Reading an Interface One Swap at a Time: A Nanobody Against Muconolactone Delta-Isomerase

The target is muconolactone Delta-isomerase, from Archaea.

Target sequence: MKFLILWSFKKIALTPDLVRAVLDMRAYAKRLKDDGKLEVHYHIVGRHGGAWILNVESNEELENLIAGMPVYNYAEYEIYPLTEMR
Starting nanobody, numbered sequentially from its first residue: QVQLQESGGGLVQAGGSLRLSCAASGSISGMDYLGWYRQAPGKQRELVAVILDGETLYADSVKGRFTISRDNAKNTVYLQMDSLRPEDTAVYYCNAEEVSEGSANYWGQGTQVTVSS

Structure prediction before any mutation:
Amino acid sequence: MKFLILWSFKKIALTPDLVRAVLDMRAYAKRLKDDGKLEVHYHIVGRHGGAWILNVESNEELENLIAGMPVYNYAEYEIYPLTEMR
Amino acid sequence: QVQLQESGGGLVQAGGSLRLSCAASGSISGMDYLGWYRQAPGKQRELVAVILDGETLYADSVKGRFTISRDNAKNTVYLQMDSLRPEDTAVYYCNAEEVSEGSANYWGQGTQVTVSS
Repeated sequence: MKFLILWSFKKIALTPDLVRAVLDMRAYAKRLKDDGKLEVHYHIVGRHGGAWILNVESNEELENLIAGMPVYNYAEYEIYPLTEMR
Repeated sequence: QVQLQESGGGLVQAGGSLRLSCAASGSISGMDYLGWYRQAPGKQRELVAVILDGETLYADSVKGRFTISRDNAKNTVYLQMDSLRPEDTAVYYCNAEEVSEGSANYWGQGTQVTVSS
């Protein structure tokens, strides 16, 4: 099952904790990519956020992977289920 | 190992401008984080501006007045400081981190900025 995740930072103050969370996203993305759970990820031009395509087996897995993002508490999320175009 | 050296500090009147430079002894193109901190006398060090994931972020107190930038060819990070105020008086520190190299975190020695009224 594929899902497009659009996430962007809330309006928040610049703090060292926010910086650390953003840096930790790279290692998290690498682990998910190595496990075949993250297909592609992009920075959204002109916004503080990203676009991820996740490959998961269930909605529970999807929720666990989103909640595991280091930026989880700093961002808002939009979730779009995907299927192949015909 | 990367060494960072700040320069460009000094005394300036309120409303004036300064440009700080942070020269690195090695490549900065692989740095995951480039930033400027400052510390006023008797206060904690605070984050001023960062380049992170190709984006620039600023503390609310300096938005619209300060601009962080980088020149990878010169291995240098800049902080352009405009419309300076007496409360901007501090020692300014350059900071860089490369996470993929086992959390290598580098600090400069600092440069003094003094803004007179």

Every structure and every effect on binding described here is computed: a reasonable guess from a model, not a laboratory result.

1. The first swap is L57F, in CDR2, the second of the nanobody's three variable loops. In the starting design, L57 rests against L14 and H48, both in loops of the target. Predicted affinity hardly moves, so the running best stays as it is. F57 keeps both neighbors and also reaches F9 on a target strand. Leucine and phenylalanine are both hydrophobic, which probably explains why one can stand in for the other, and the extra contact brings no visible gain here.

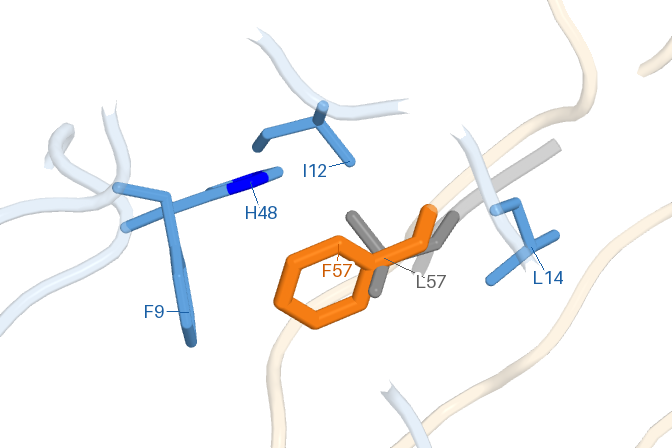
L57F in CDR2, with the old side chain in gray, the new one in orange and target residues F9, I12, L14 and H48 in blue. Dashes in these pictures mark polar contacts in a single prediction; the description keeps to bonds found in a majority of the models.

2. Round 2 moves to CDR3 with V99F. V99 is a modest hydrophobic side chain lying against L23, on a target helix. The swap comes out behind in the prediction, and V99 is kept. The model does not settle on a trustworthy placement for the variant, so its new contacts can't be read. Phenylalanine is just as hydrophobic as valine but much larger, so a lack of room beside L23 is a plausible reason.

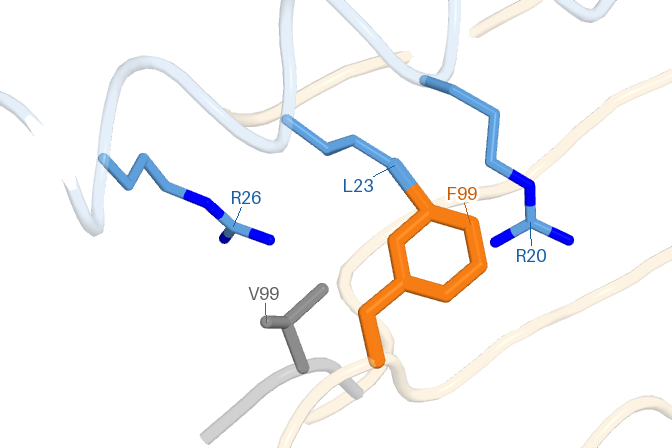
V99F in CDR3, near target residues R20, L23 and R26.

3. Three CDR2 swaps arrive together: V50Y, T56L and L57V. V50 sits against the target's L14, T56 only grazes H48, and L57 touches both L14 and H48. The predicted effect is strongly negative, and none of the three is carried forward. With no dependable pose, the new contacts stay unknown. Tyrosine is far bulkier than valine, and valine is smaller than leucine, so the fit around L14 may suffer at two places, but the round can't say which swap does the damage.

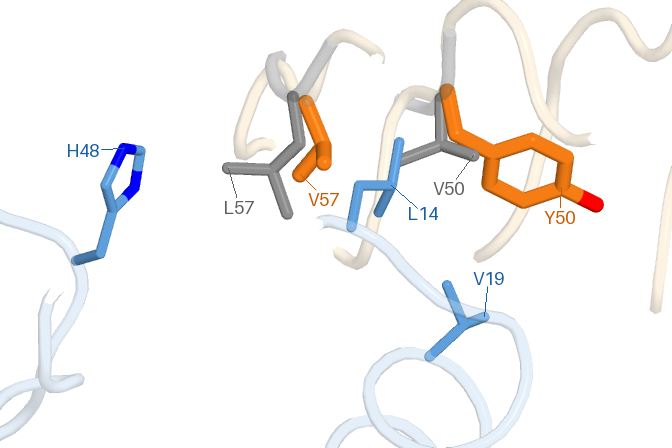
V50Y and L57V laid onto the earlier design's pose, near target residues L14, V19 and H48.

4. This round combines D53G and Y58H in CDR2 with E97P in CDR3. D53 forms a salt bridge, a pairing of opposite charges, with the target's R26. E97 does the same with R20, while Y58 has only a marginal contact with L14. The trio is expected to hurt binding, and the running best is unchanged. The variant's pose is too uncertain to interpret. Glycine and proline carry no charge, so both salt bridges must go, which is a likely part of the loss, though the swaps can't be told apart.

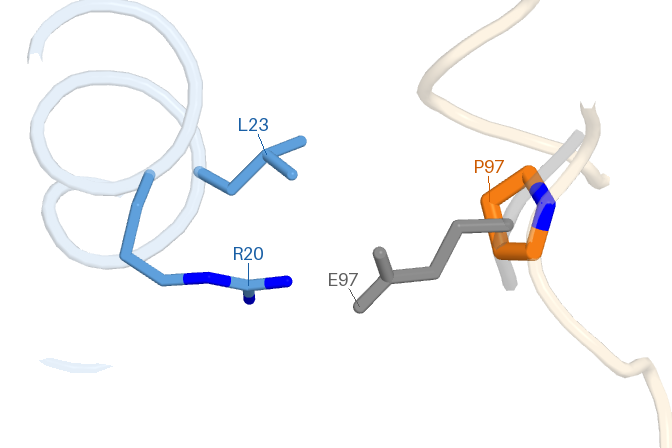
E97P laid onto the earlier design's pose, near target residues R20 and L23.

5. Next come V50Q and Y58K, both in CDR2. V50 provides a hydrophobic contact with L14, and Y58 lies at the edge of that same target residue. By the score the pair is far inferior to the running best, so both original residues stay. Again the model gives no reliable placement. Glutamine is polar and lysine is charged, and neither is a natural partner for a leucine. That mismatch may be the cause, but the two swaps are not separated.

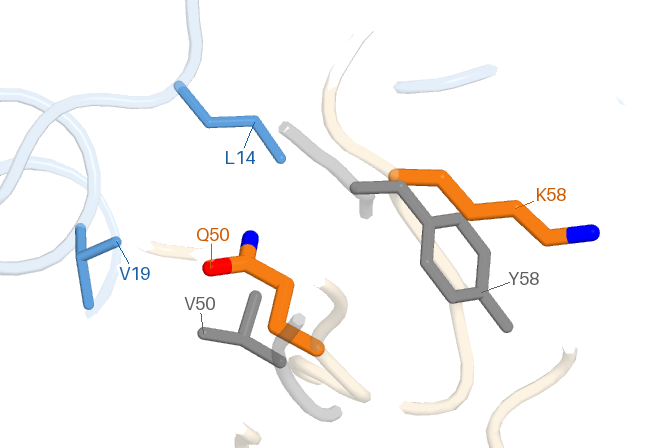
V50Q and Y58K in CDR2, near target residues L14 and V19.

6. Round 6 turns to CDR1 with D32E and Y33R. D32 touches the target's R26 and forms a salt bridge with it, while Y33 lies against V19 and L23 on the same helix. Predicted affinity decreases, and the design keeps D32 and Y33. The new arrangement can't be modelled with confidence. D32E preserves the negative charge, whereas Y33R sets a positive charge near two hydrophobic residues, so the arginine is the likelier culprit, though the round doesn't prove it.

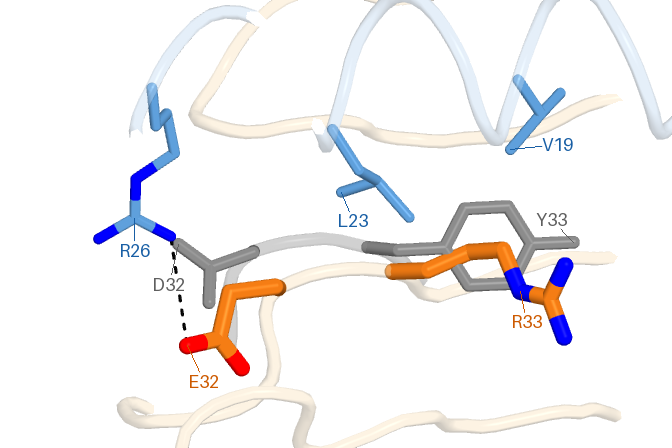
D32E and Y33R in CDR1, near target residues V19, L23 and R26.

7. E97S is tried by itself in CDR3. E97 is the residue whose negative charge pairs with the target's R20. The swap is inferior by the score, so E97 remains. The variant's contacts are not resolved well enough to describe. Serine is small and uncharged and can't form that salt bridge, which is the simplest explanation. Because nothing else changes, the predicted loss belongs to this position.

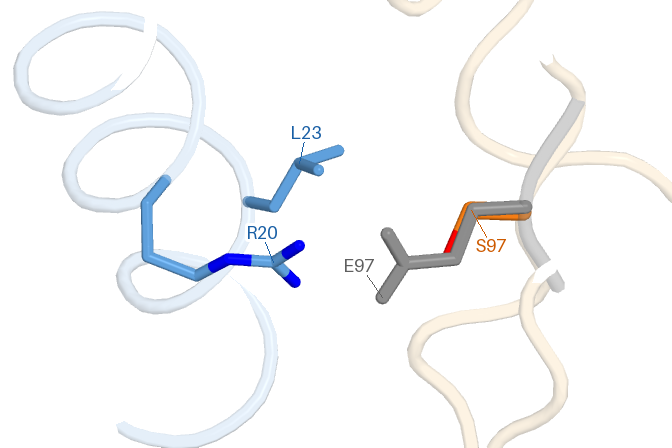
E97S in CDR3, near target residues R20 and L23.

8. Y33S, also a single swap, returns to CDR1. Y33 spreads a large aromatic ring against V19 and L23. The predicted effect is positive, and S33 becomes part of the running best. The new serine still touches L23 but gives up V19, so a count of neighbors would not have foretold the gain. Perhaps the bulky ring was crowded there and a small side chain fits more easily.

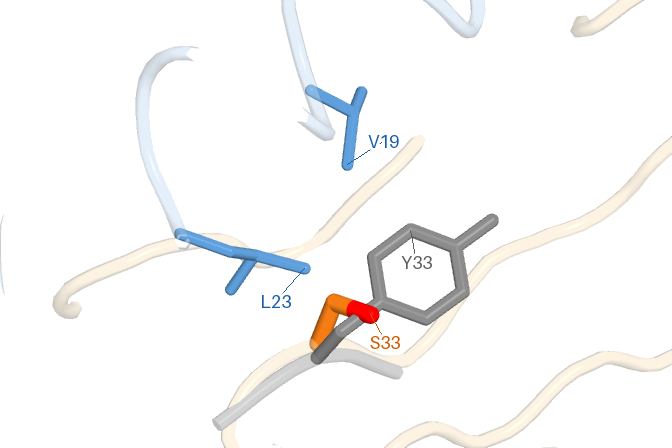
Y33S in CDR1, near target residues V19 and L23.

9. With S33 in place, three CDR2 swaps are made: V50A, D53Y and L57V. V50 contacts L14, D53 holds its salt bridge with R26, and L57 sits between L14 and H48. The combination comes out far behind in the prediction, and all three are dropped. No pose is firm enough to show what replaces the old contacts. V50A and L57V both trim hydrophobic side chains near L14, which may leave that residue poorly covered. The part played by D53Y stays open.

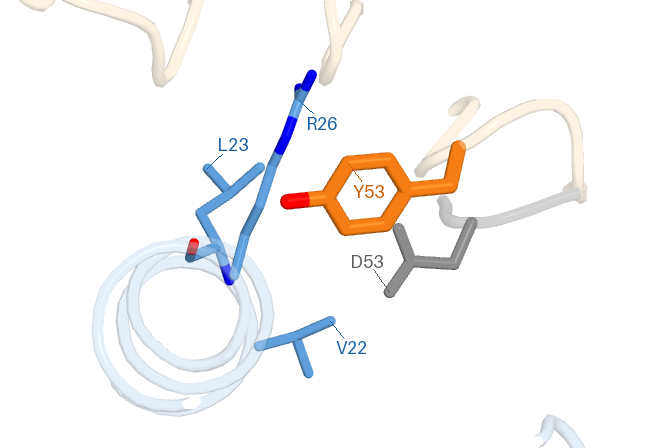
D53Y in CDR2, near target residues V22, L23 and R26.

10. L57F comes back, this time with S103R in CDR3. L57 has its usual neighbors, L14 and H48, while S103 makes no steady contact with the target. The pair finishes level with the running best, which therefore stays put. F57 keeps L14 and H48. R103 forms a salt bridge with the target's D24 but also lies close to R20, another positive charge. The attraction and the repulsion may roughly cancel.

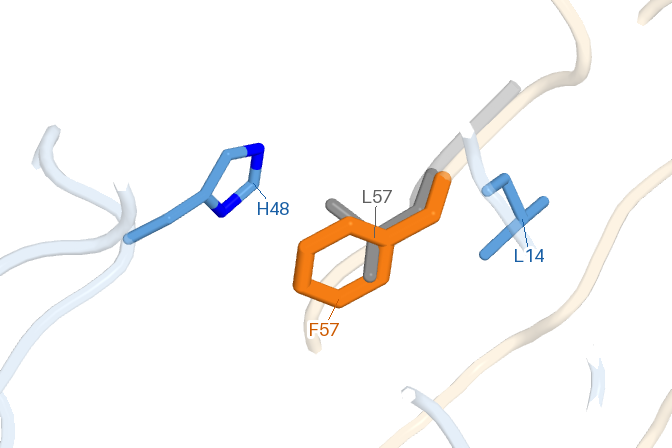
L57F in CDR2, near target residues L14 and H48.

11. Here S33N in CDR1 is paired with L57S in CDR2. S33 touches L23, and L57 touches L14 and H48. Together they are expected to hurt, and neither is kept. N33 still meets L23, but S57 reaches only L14 and loses H48. Swapping a hydrophobic leucine for a small polar serine probably weakens that corner of the interface, although a contribution from N33 can't be excluded.

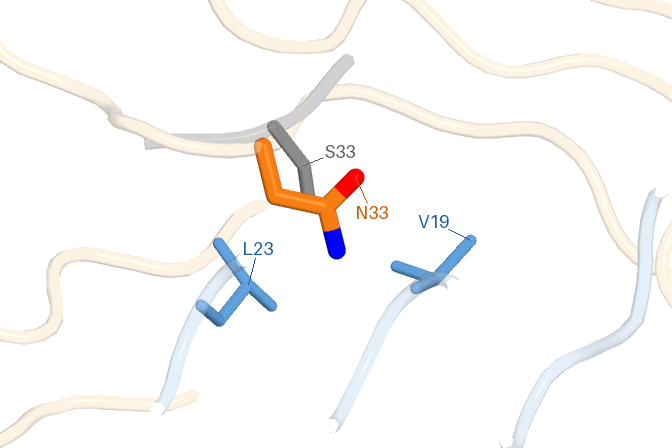
S33N in CDR1, near target residues V19 and L23.

12. Round 12 joins S33G in CDR1 with E101R and N105L in CDR3. S33 rests on L23, while E101 and N105 have no steady contact with the target. Predicted affinity falls, and the running best holds. G33, with no side chain beyond a hydrogen, is left with only a faint contact with L23, and the two CDR3 residues still touch nothing. The weakened contact at 33 is a possible reason, but the other two swaps may matter in ways the contacts don't show.

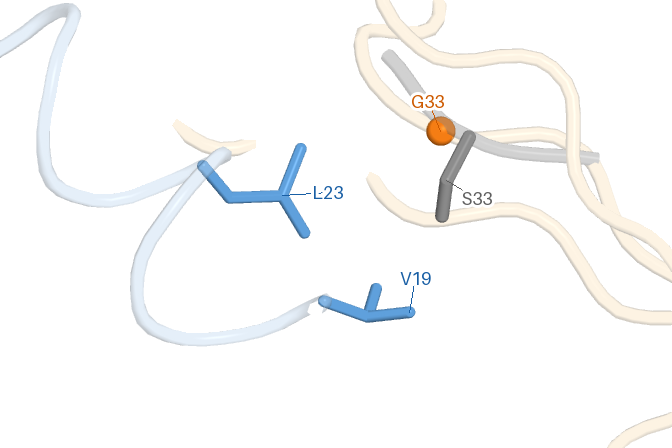
S33G in CDR1, near target residues V19 and L23.

13. Another trio follows: L52I and D53Y in CDR2, and S103R in CDR3. L52 lies across V19, V22 and L23 on the target helix, D53 pairs with R26, and S103 is free of the target. The set is superior by the score, and all three swaps join S33 in the running best. I52 keeps all three of its neighbors. Y53 gives up the salt bridge but now touches V22, L23 and R26, and its side chain hydrogen-bonds to the backbone of L23. R103 again pairs with D24 while sitting near R20. Elsewhere, D32 loses R26 and S33 loses L23. The broad new contact of Y53 is an attractive explanation, but the credit belongs to the set.

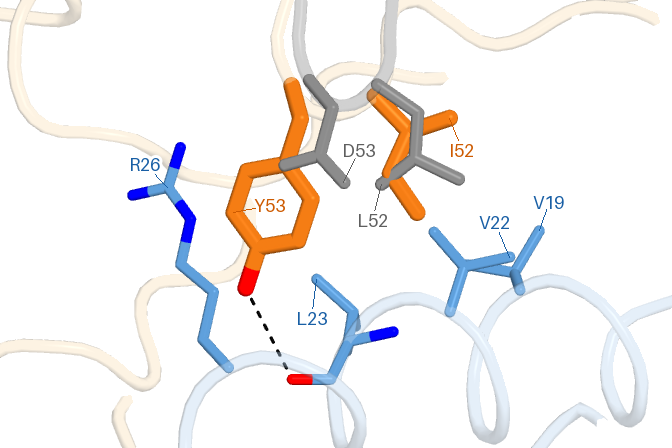
L52I and D53Y in CDR2, near target residues V19, V22, L23 and R26.

14. L57N in CDR2 and V99P in CDR3 are tested together. L57 covers L14 and H48, and V99 leans on L23. The predicted effect is negative and large, so L57 and V99 stay. N57 keeps L14 but loses H48, and P99 has no steady contact at all. S33 and R103 pick up L23, while L47, a framework residue, loses T15 and E97 loses L23. Losing hydrophobic contact at two positions is the probable cause, with no way to apportion it.

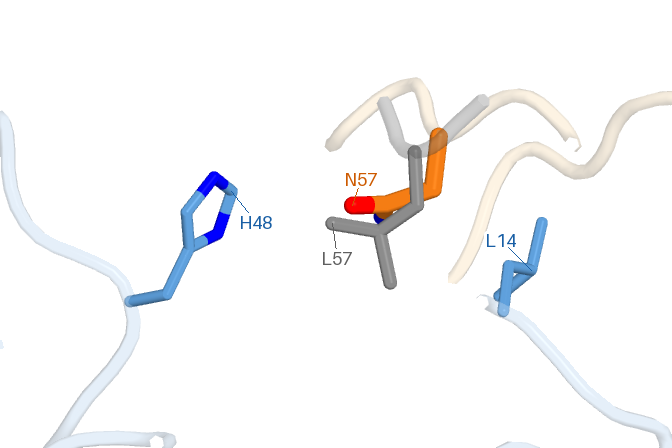
L57N in CDR2, near target residues L14 and H48.

15. The next pair is I52Q and Y58N, both in CDR2. I52 lies against V19, V22 and L23, and Y58 just reaches L14. This variant ranks far behind the running best in the prediction, and both swaps are discarded. Q52 still touches V19 and V22, and its side chain hydrogen-bonds to the backbone of V19, but it loses L23. N58 keeps the same slight contact with L14. S33 regains L23, while Y53 loses its hydrogen bond there. A polar side chain among hydrophobic ones is the likely problem, and the new hydrogen bond doesn't appear to make up for it.

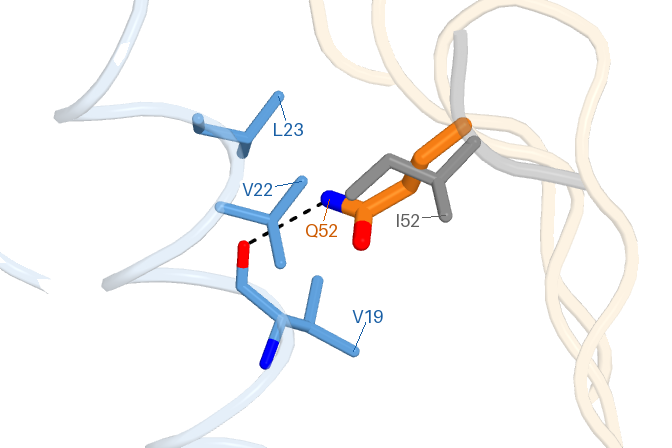
I52Q in CDR2, near target residues V19, V22 and L23.

16. L57F appears once more, now with N105E in CDR3. L57 touches L14 and H48, and N105 touches nothing on the target. The pair comes out ahead in the prediction, and both swaps enter the running best. F57 holds L14 and H48 and adds F9, while E105 remains without a steady contact. Around them, S33 regains L23, R103 rests on R20, and the backbone of T56 hydrogen-bonds to H48. In exchange, L47 loses P16 and E55 loses its hydrogen bond to H43. The wider aromatic contact may help, but L57F alone made no difference in round 1, so the gain can't be assigned to it.

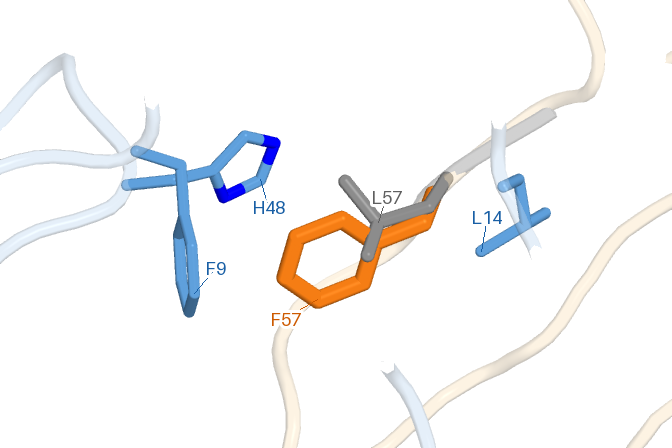
L57F in CDR2, near target residues F9, L14 and H48.

17. Y58L is a single swap in CDR2. Y58 sits at the rim of the interface, with a slight contact to L14. The result is a tie, and Y58 is retained. L58 has the same slight contact. A residue this peripheral probably has little to gain or lose from trading one largely hydrophobic side chain for another.

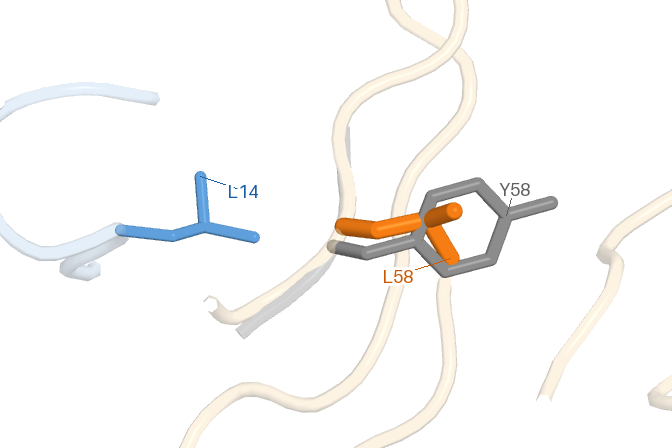
Y58L in CDR2, near target residue L14.

18. This round pairs T56N in CDR2 with E98T in CDR3. T56 meets the target through its backbone, which hydrogen-bonds to H48, and E98 has no steady contact. Predicted affinity increases, and both swaps are carried forward. N56 makes the same backbone hydrogen bond, and T98 still touches nothing. The listed contacts therefore don't explain the gain, and the two swaps can't be separated.

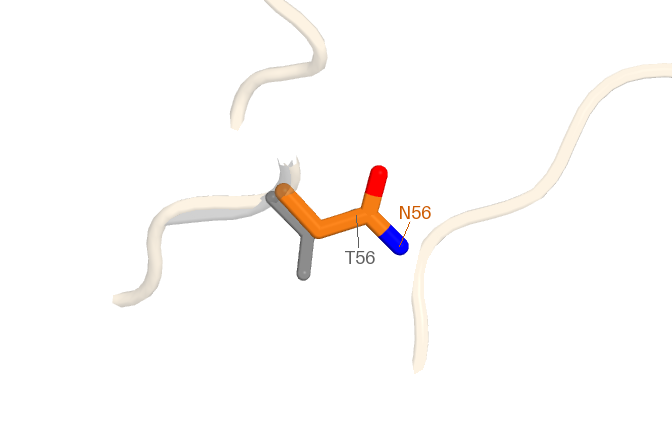
T56N in CDR2, with no target residue close enough to be drawn.

The running best after round 18 is the best design overall. It carries S33, I52, Y53, N56, F57, T98, R103 and E105, and is predicted to be far better than the starting design.

Final design: QVQLQESGGGLVQAGGSLRLSCAASGSISGMDSLGWYRQAPGKQRELVAVIIYGENFYADSVKGRFTISRDNAKNTVYLQMDSLRPEDTAVYYCNAETVSEGRAEYWGQGTQVTVSS

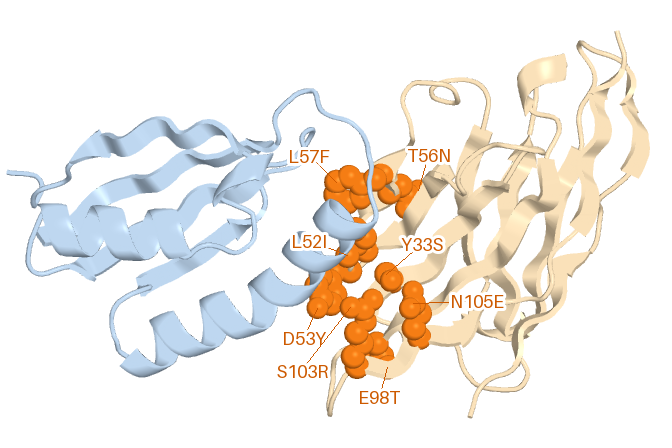
The whole final complex, with the target in pale blue, the nanobody in pale orange and the side chains that differ from the start as orange spheres.

What this target wants from a binder, as far as the predictions go, is first a hydrophobic surface. Binder positions 50 and 57 cover the target's L14, with 57 also reaching H48, while 52 and 99 lie against its helix around L23. At 50 the predictions favor valine: tyrosine, glutamine and alanine all appear in sets that fall far behind, though never alone. At 57, leucine or phenylalanine serves, while valine, serine and asparagine occur only in losing sets. Position 52 accepts leucine or isoleucine, and glutamine looks like a poor choice. At 99, valine is favored: phenylalanine alone is worse, and proline belongs to a losing pair.

The target's arginines offer a second handle. Keeping E97 is favored, since E97S alone costs predicted affinity in the starting design, where E97 pairs with R20. A charge pair is not always essential, however: Y53 replaces the partner of R26 within a successful set, although D53Y also sits in a failed one. R103 is harder to judge, with D24 attracting it and R20 close by.

Size matters at 33, where serine alone improves on tyrosine. Arginine, asparagine and glycine there all belong to losing combinations. Position 58 tolerates leucine, while its polar or charged replacements appear only in sets that lose. The gains that came with changes at 56, 98 and 105 have no clear explanation in the contacts, so they are better treated as observations than as rules.

The predictions therefore favor keeping well-sized hydrophobic side chains over L14 and L23 and a negative charge at 97. They advise against polar replacements at the hydrophobic center, and against assuming that a larger side chain or an extra contact means better binding.